Client: How can one small protein grip a surface where greasy side chains lie among charges and exposed backbone? The target is Immunity protein 50 of a polymorphic toxin system from Microbacterium, and the binder is a 74-residue minibinder.

Target: MRPFGPRSYVVSLEVPFGFGDDVELDHDPASLRHGLKPFLRIDLTLYELPIPDFTTTYGIYFATPPLAEQLRPLRGLREREFSLSFDPQMQELGAFEGKQLPELVCFDVTGTFGVDDFSHVEGEADLLVSQRAAAALRRFDLGQLGTIRRFRRAR

Starting design: GLEELIRRVAKDEEELKKLRELAEEIENDDSPKGKLLYIKLFQHLNYYGKNSKEIIEKFEEEVERRRREREEEE

Here is the predicted structure of the unmutated complex.
């Protein structure tokens, strides 16, 4: 007997970013009703180092270059341009002394559940991933707050 | 704010109490690390609130670690 559908997973990630001064959000009421913050311009600050290999803020995702190479063949991600700087308060306190901004690849999620490797839980910011995407992510550091859990439909 | 979000996310009185205790301790930490924990807690509750038990457990660990750091700084 074939099982019904492949397994899917819900991913929760650390959020080491704040908004930069030049961040720009689309305030279209229709966009806001989906529970995600649609970025017109992605300009972020970093609160800490080191950070996990896969991180997020408001429905966009950041991968280190080795992880990004593993994700690019998968479906449901689109690369975005972004800018990043150190958080001024954390920098003043010496949190980044002798360190440089990390090289990261930024992704939007464009996929459809059941079709693509990356999508959102219906109406929520939670990231849904395919089994092969989960397997790829498990090989990387997701940090202490990062989790990958089986997706279960609400009854 | 954070209290409003806590009320939406908590599944029962035990979670409500724990989340309020976490929020209070984090809000009393005026350091940049305290601000980071506040932002992390807010975003996790806002976007991952269905997993409230897991959030509570993980942030209890983070707050305890931060408490020890503050004691050593004093």
């Amino acid at each position: 007997m074939r099982p019904f559908g492949p397994r899917s997973y819900v991913v929760s990630l650390e959020v080491p970013f704040g908004f930069g001064d030049d961040v720009e959000l689309d305030h279209d009421p229709a966009s806001l009703r989906h529970g995600l913050k649609p970025f017109l311009r992605i300009d972020l600050t970093l609160y800490e180092l080191p950070i996990p290999d896969f991180t997020t803020t408001y429905g966009i995702y950041f991968a280190t270059p080795p992880l990004a190479e593993q994700l690019r063949p998968l479906r449901g991600l689109r690369e975005r341009e972004f800018s990043l700087s150190f958080d001024p308060q954390m920098q003043e306190l010496g949190a980044f002394e002798g360190k440089q901004l990390p090289e990261l690849v930024c992704f939007d999620v464009t996929g459809t559940f059941g079709v693509d490797d990356f999508s959102h839980v219906e109406g929520e910011a939670d990231l849904l991933v395919s089994q092969r995407a989960a397997a790829a992510l498990r090989r990387f550091d997701l940090g202490q707050l990062g989790t990958i859990r089986r997706f279960r439909r609400a009854r | 704010g954070l209290e409003e979000l806590i009320r939406r996310v908590a599944k029962d009185e035990e979670e409500l109490k724990k989340l309020r205790e976490l929020a209070e301790e984090i809000e009393n930490d005026d350091s940049p690390k305290g601000k980071l924990l506040y932002i992390k807690l807010f975003q996790h509750l806002n976007y991952y609130g269905k997993n409230s038990k897991e959030i509570i457990e993980k942030f209890e660990e983070e707050v305890e670690r931060r408490r020890r750091e503050r004691e050593e700084e004093e």

Consultant: It has to cover the nonpolar patches while giving partners to the polar groups it buries, and it starts out using helix 3, helix 4 and the loop between them. None of these binders has been made or assayed, so every structure and outcome is a prediction. Each mutant is compared with the working design, the best one so far.

Client: What do K40L and E54T do?

Consultant: They are predicted to destabilize the complex. Binder K40 on helix 3 pairs with target E14 and E48, and binder E54 on helix 4 with target R149. The mutant cannot be placed reliably, so its contacts are unknown, but neutral side chains cannot keep those salt bridges.

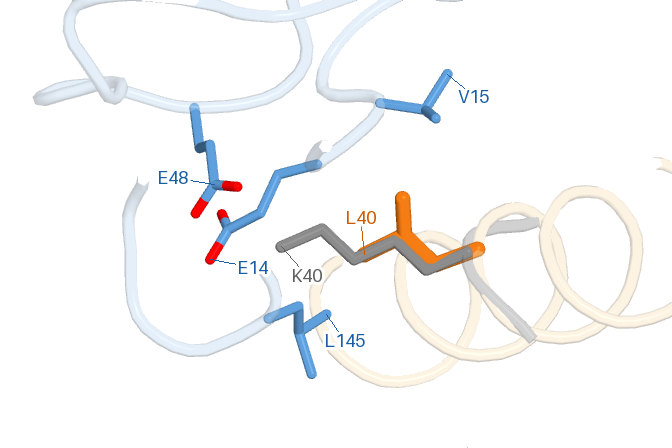
K40L overlaid on the earlier pose near target E14 and E48, with the old side chain gray, the new one orange and target residues blue. Only one of the repeated predictions is pictured each time, with dashes for its possible hydrogen bonds; the text counts only contacts that most of the models share.

Client: And H44Y, K50E and K58V?

Consultant: That mutant is inferior by the score, and its position is uncertain. Binder H44 and K58 originally touch target L145, while loop residue K50 pairs with target E124. Reversing that charge may bring repulsion, though any of the three could be responsible.

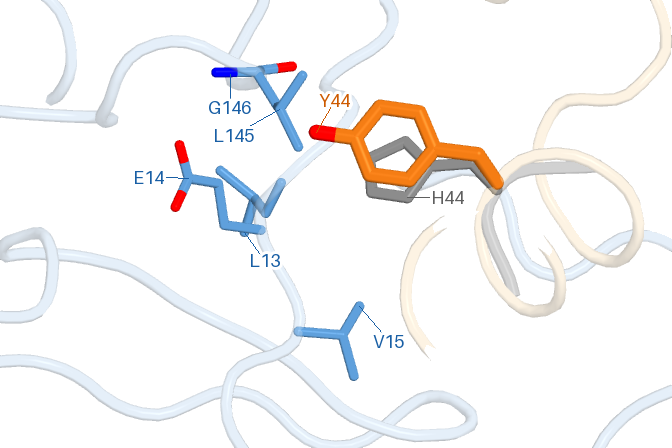
H44Y overlaid on the earlier pose near target V15 and L145.

Client: What about Y48F with N51D?

Consultant: The pair is predicted to destabilize the complex. In the binder's loop, Y48 lies against target S12 and D126, and N51 hydrogen-bonds to target R149. No dependable structure emerges, but losing a hydroxyl and adding an acid may disturb this polar patch.

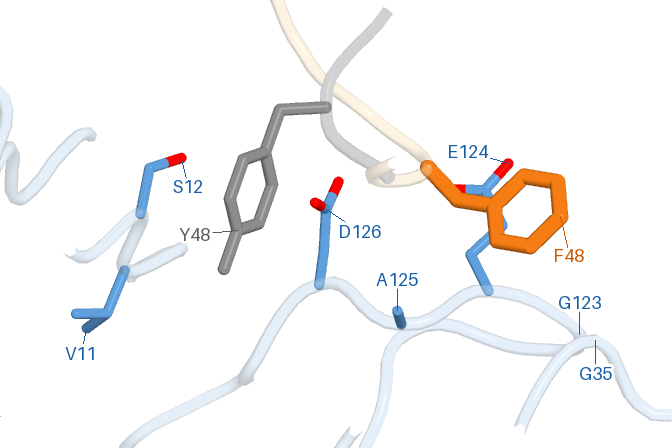
Y48F overlaid on the earlier pose near target S12 and D126.

Client: How do I39F, K40W and K58R fare?

Consultant: By the score they are inferior, with no clear docking. Binder I39 rests on target Y47, and binder K58 bonds to the backbone of target L145 and G146. Larger side chains might crowd these spots, and K40's salt bridges are again forfeited.

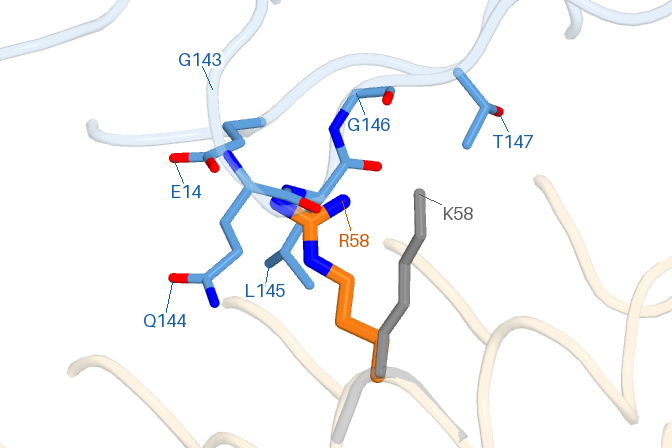
K58R overlaid on the earlier pose near target L145 and G146.

Client: L36E, Y48N and F59M?

Consultant: These are predicted to destabilize the complex, leaving its geometry unresolved. Binder L36 sits against target Y47 and E48, so a glutamate there may be repelled. The other substitutions remove rings that touch target S12, D126 and L145.

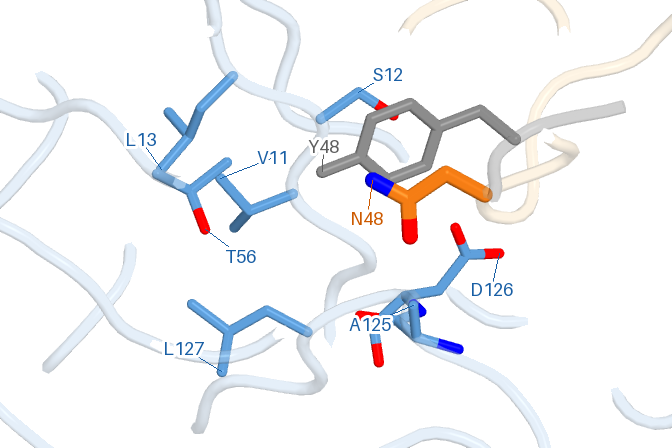
Y48N overlaid on the earlier pose near target S12 and D126.

Client: What happens with K40M and E54D?

Consultant: The result is inferior by the score and has no trustworthy placement. Methionine resembles lysine in shape but offers target E14 and E48 no charge, while aspartate may be too short to reach target R149.

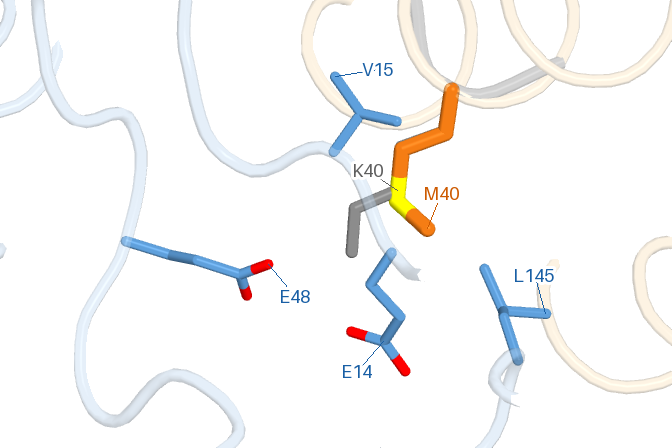
K40M overlaid on the earlier pose near target E14 and E48.

Client: And Q43F with Y47N?

Consultant: They are about level by the score and are not kept. On helix 3, binder Q43 touches target V15, and phenylalanine also reaches target G18 and Y47. The binder's own Y47 lies on target Y58 and A125, whereas asparagine touches target V15 and bonds to the Y58 backbone. Binder N51 loses target R149, so gains and losses may cancel.

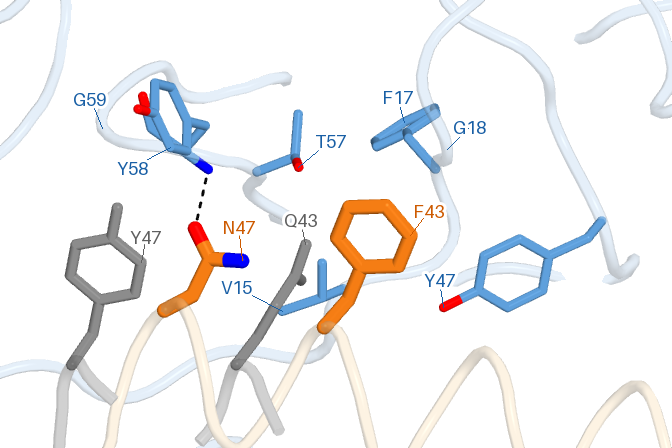
Y47N and Q43F with target V15, G18, Y47 and Y58.

Client: What of I26F and I39H?

Consultant: Predicted stability hardly changes, so the working design stands. Binder position 26, on helix 2, has no steady target contact either way. H39 keeps isoleucine's contact with target Y47 and adds bonds to the backbone of target V15 and F17, perhaps offset by bonds lost at binder N51 and K58.

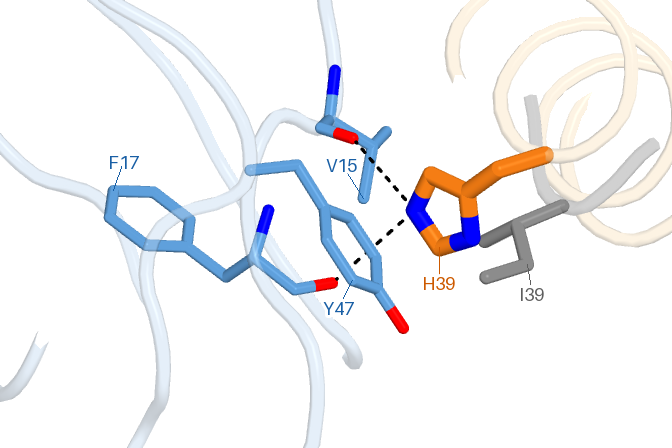
I39H with target V15, F17 and Y47.

Client: E61A and E62K?

Consultant: This mutant roughly ties by the score and is set aside. Both helix 4 glutamates only graze the target. A61 makes no lasting contact, while K62 bonds to target Q144 and leans on L145. Contacts elsewhere come and go, with no evident net benefit.

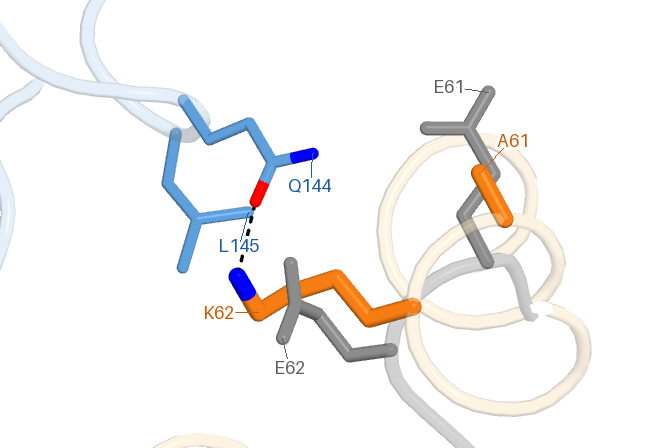
E62K and E61A with target Q144 and L145.

Client: How about H44R and Y48S?

Consultant: They are predicted to destabilize the complex. The new arrangement is unclear, but the binder gives up rings that rest on target L145, S12 and D126, which flexible arginine and small serine may cover poorly.

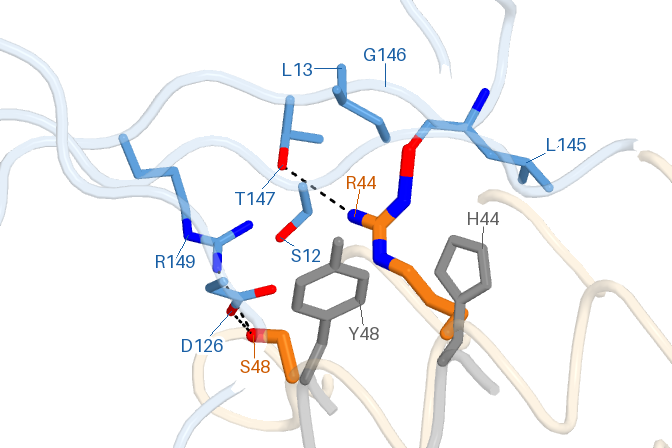
H44R and Y48S with target S12, D126 and L145.

Client: L36K, E54V and R65F?

Consultant: The combination is inferior by the score, and its contacts cannot be read. It puts a charge where leucine meets target Y47 and E48, and removes the groups that bond to target R149 and Q144. Their separate costs are unknown.

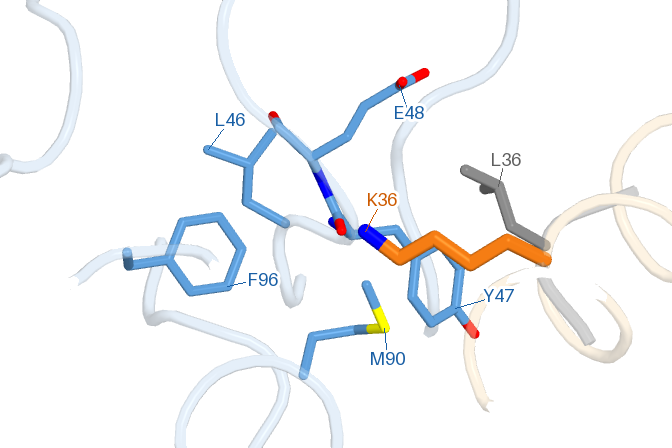
L36K overlaid on the earlier pose near target Y47, E48 and M90.

Client: What comes of P32D and H44V?

Consultant: They are predicted to destabilize the complex, with no settled binding mode. Binder P32, on helix 3, touches target M90 and L93, a greasy patch unlikely to welcome aspartate. Valine may also fall short of histidine's contact with target L145.

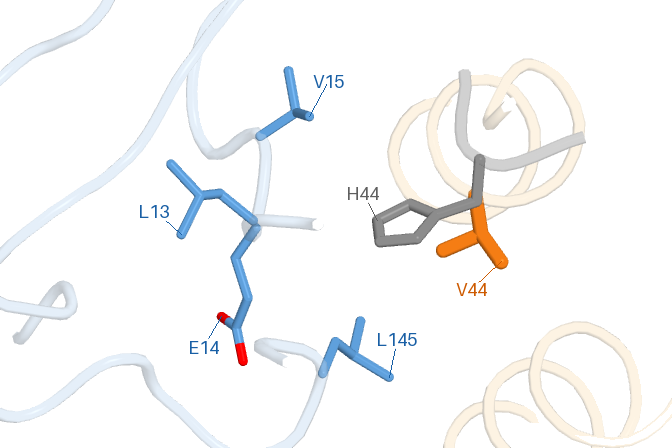
H44V overlaid on the earlier pose near target V15 and L145.

Client: And L36V with Q43W?

Consultant: This mutant is far superior by the score and becomes the working design. Where glutamine touches target V15, tryptophan spreads over target G18, F19, Y47 and Y58. V36 keeps leucine's contacts with target Y47 and E48 and adds M90. The binder also shifts, bringing its K35 onto target L93 and its I39 onto M90, while its N51 loses the bond to target R149. A broad indole plausibly suits this aromatic patch, although neither substitution is seen alone.

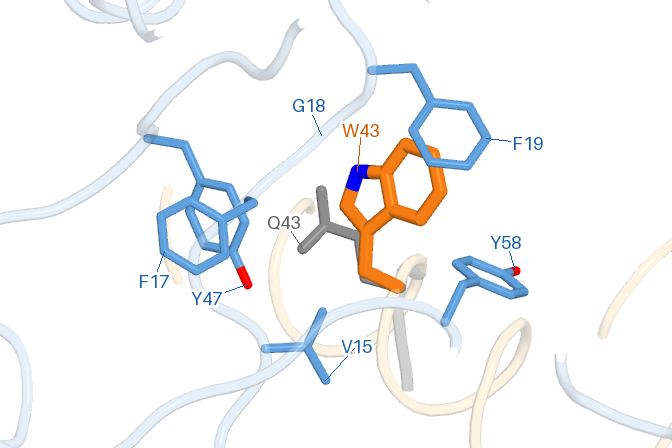
Q43W with target G18, F19, Y47 and Y58, the old binder overlaid on the new pose.

Client: From there, what do Y47W and E54M do?

Consultant: They are predicted to destabilize the complex greatly. Binder Y47 now nestles among target V15, L36, T56, T57, Y58 and A125, bonding to the backbone of G59 and A125. Tryptophan keeps some packing but lacks those bonds. Binder position 54 only brushes the target before and after, so losing tyrosine is the likelier cause.

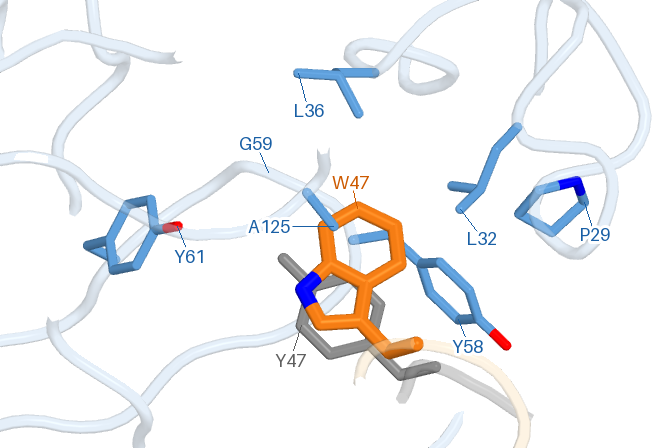
Y47W with target L36, Y58, G59 and A125.

Client: H44I, N46W and K58M?

Consultant: By the score these are far inferior, and the fit is undetermined. Binder H44 lies against target E14, V15 and L145 and bonds to the V15 backbone, while binder K58 bonds to the L145 backbone. Their nonpolar replacements cannot donate such bonds. Binder N46 scarcely reaches target Y58, and tryptophan may not fit there.

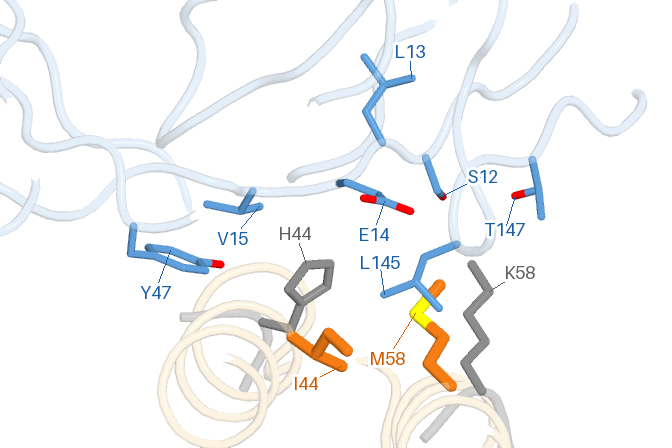
H44I and K58M overlaid on the earlier pose near target E14, V15 and L145.

Client: What about Y48K, K50R and K58T?

Consultant: They are predicted to destabilize the complex severely. The original residues bond to the target backbone at L13, G123 and L145, respectively, and binder Y48 also covers target L13 and V15. Without a reliable model, disruption of these contacts is only an inference.

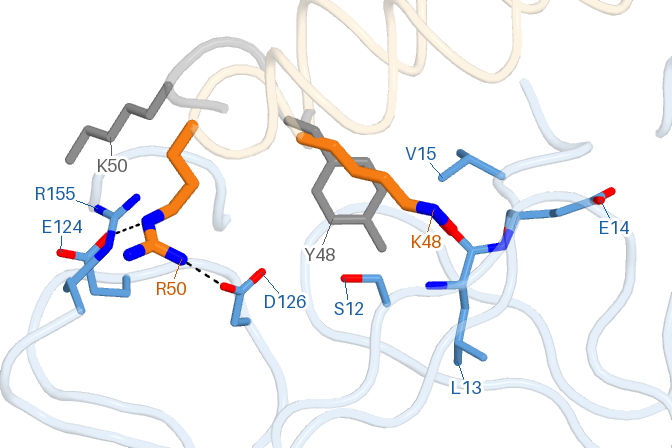
Y48K and K50R with target L13, V15 and E124.

Client: How do N51R, E62L and R65D compare?

Consultant: They are predicted to stabilize the complex, and all three join the working design. Binder N51 hardly reaches target D126, but the longer arginine forms a salt bridge with it, despite the like charge of target R149 nearby. On helix 4, L62 covers target Q144 as well as the L145 that glutamate touches, and D65 keeps arginine's hydrogen bond to Q144. The new ion pair and the greasier packing may both help.

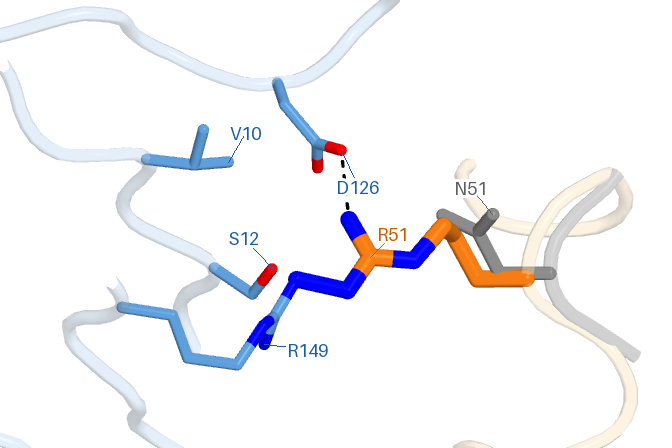
N51R with target D126 and R149.

Client: And Y47S with F59V?

Consultant: That pair is far inferior by the score, with no credible placement. Serine is probably too short to fill tyrosine's niche or reach the backbone of target G59 and A125. Valine likewise offers target L145 less surface than phenylalanine.

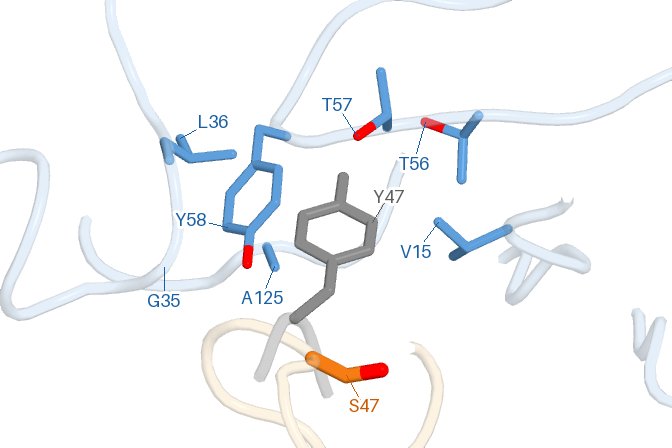
Y47S overlaid on the earlier pose near target V15, T56, Y58 and A125.

Client: K40I, H44Y and N46T?

Consultant: They are predicted to destabilize the complex sharply, and the new contacts are unknown. Isoleucine cannot pair with target E14 and E48, and tyrosine may be too large to reproduce histidine's bond to the target V15 backbone. Binder N46, only skimming target Y58, has little contact to lose.

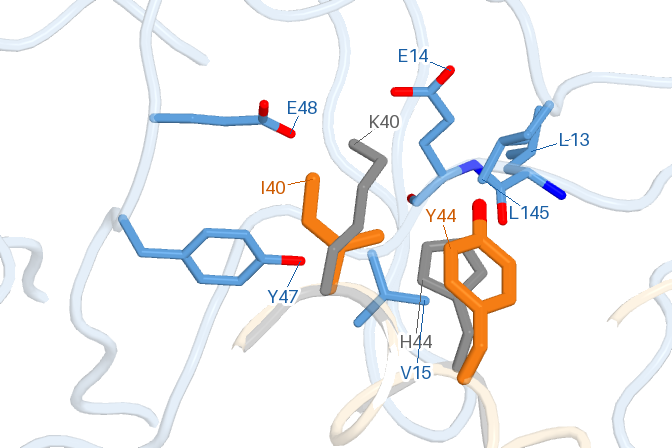
H44Y and K40I overlaid on the earlier pose near target E14, V15 and E48.

Client: Which design is best overall?

Consultant: The one carrying L36V, Q43W, N51R, E62L and R65D. It is far superior to the start by the score, and its interface is predicted with confidence.

Final design: GLEELIRRVAKDEEELKKLRELAEEIENDDSPKGKVLYIKLFWHLNYYGKRSKEIIEKFEELVEDRRREREEEE

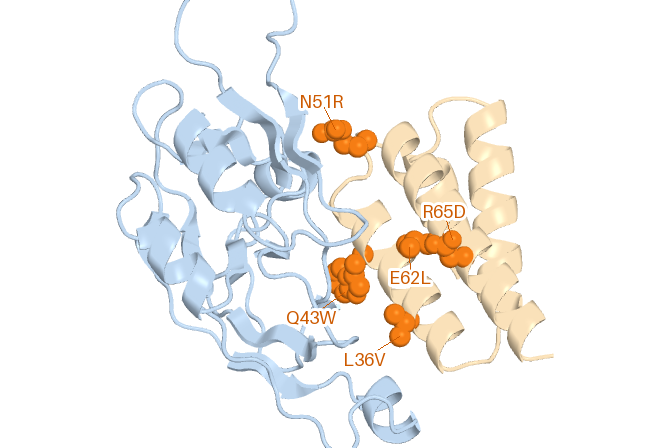
The whole final complex, with the target pale blue, the binder pale orange and side chains that differ from the start as orange spheres.

Client: So what does this target want from a binder?

Consultant: The predictions favor a helix 3 that combines broad packing with well-placed polar groups. That means tryptophan at binder position 43 against target F19, Y47 and Y58, and modest nonpolar residues at 36 and 39 against target Y47 and M90. It also means lysine at 40 for target E14 and E48, and rings that hydrogen-bond to the target backbone, as binder H44, Y47 and the loop's Y48 do. Further along, they favor arginine at 51 for target D126, and binder K58, F59 and L62 around target L145.

They disfavor mutants that neutralize binder K40, replace H44 or Y48, or put a charge at 32 or 36. Replacing binder Y47 is tolerated alongside Q43F in the starting design, but both mutants that replace it after the binder shifts fare much worse. Because the substitutions all come in groups, these preferences are inferences. The pattern is to add packing while keeping partners for the target's charges and backbone.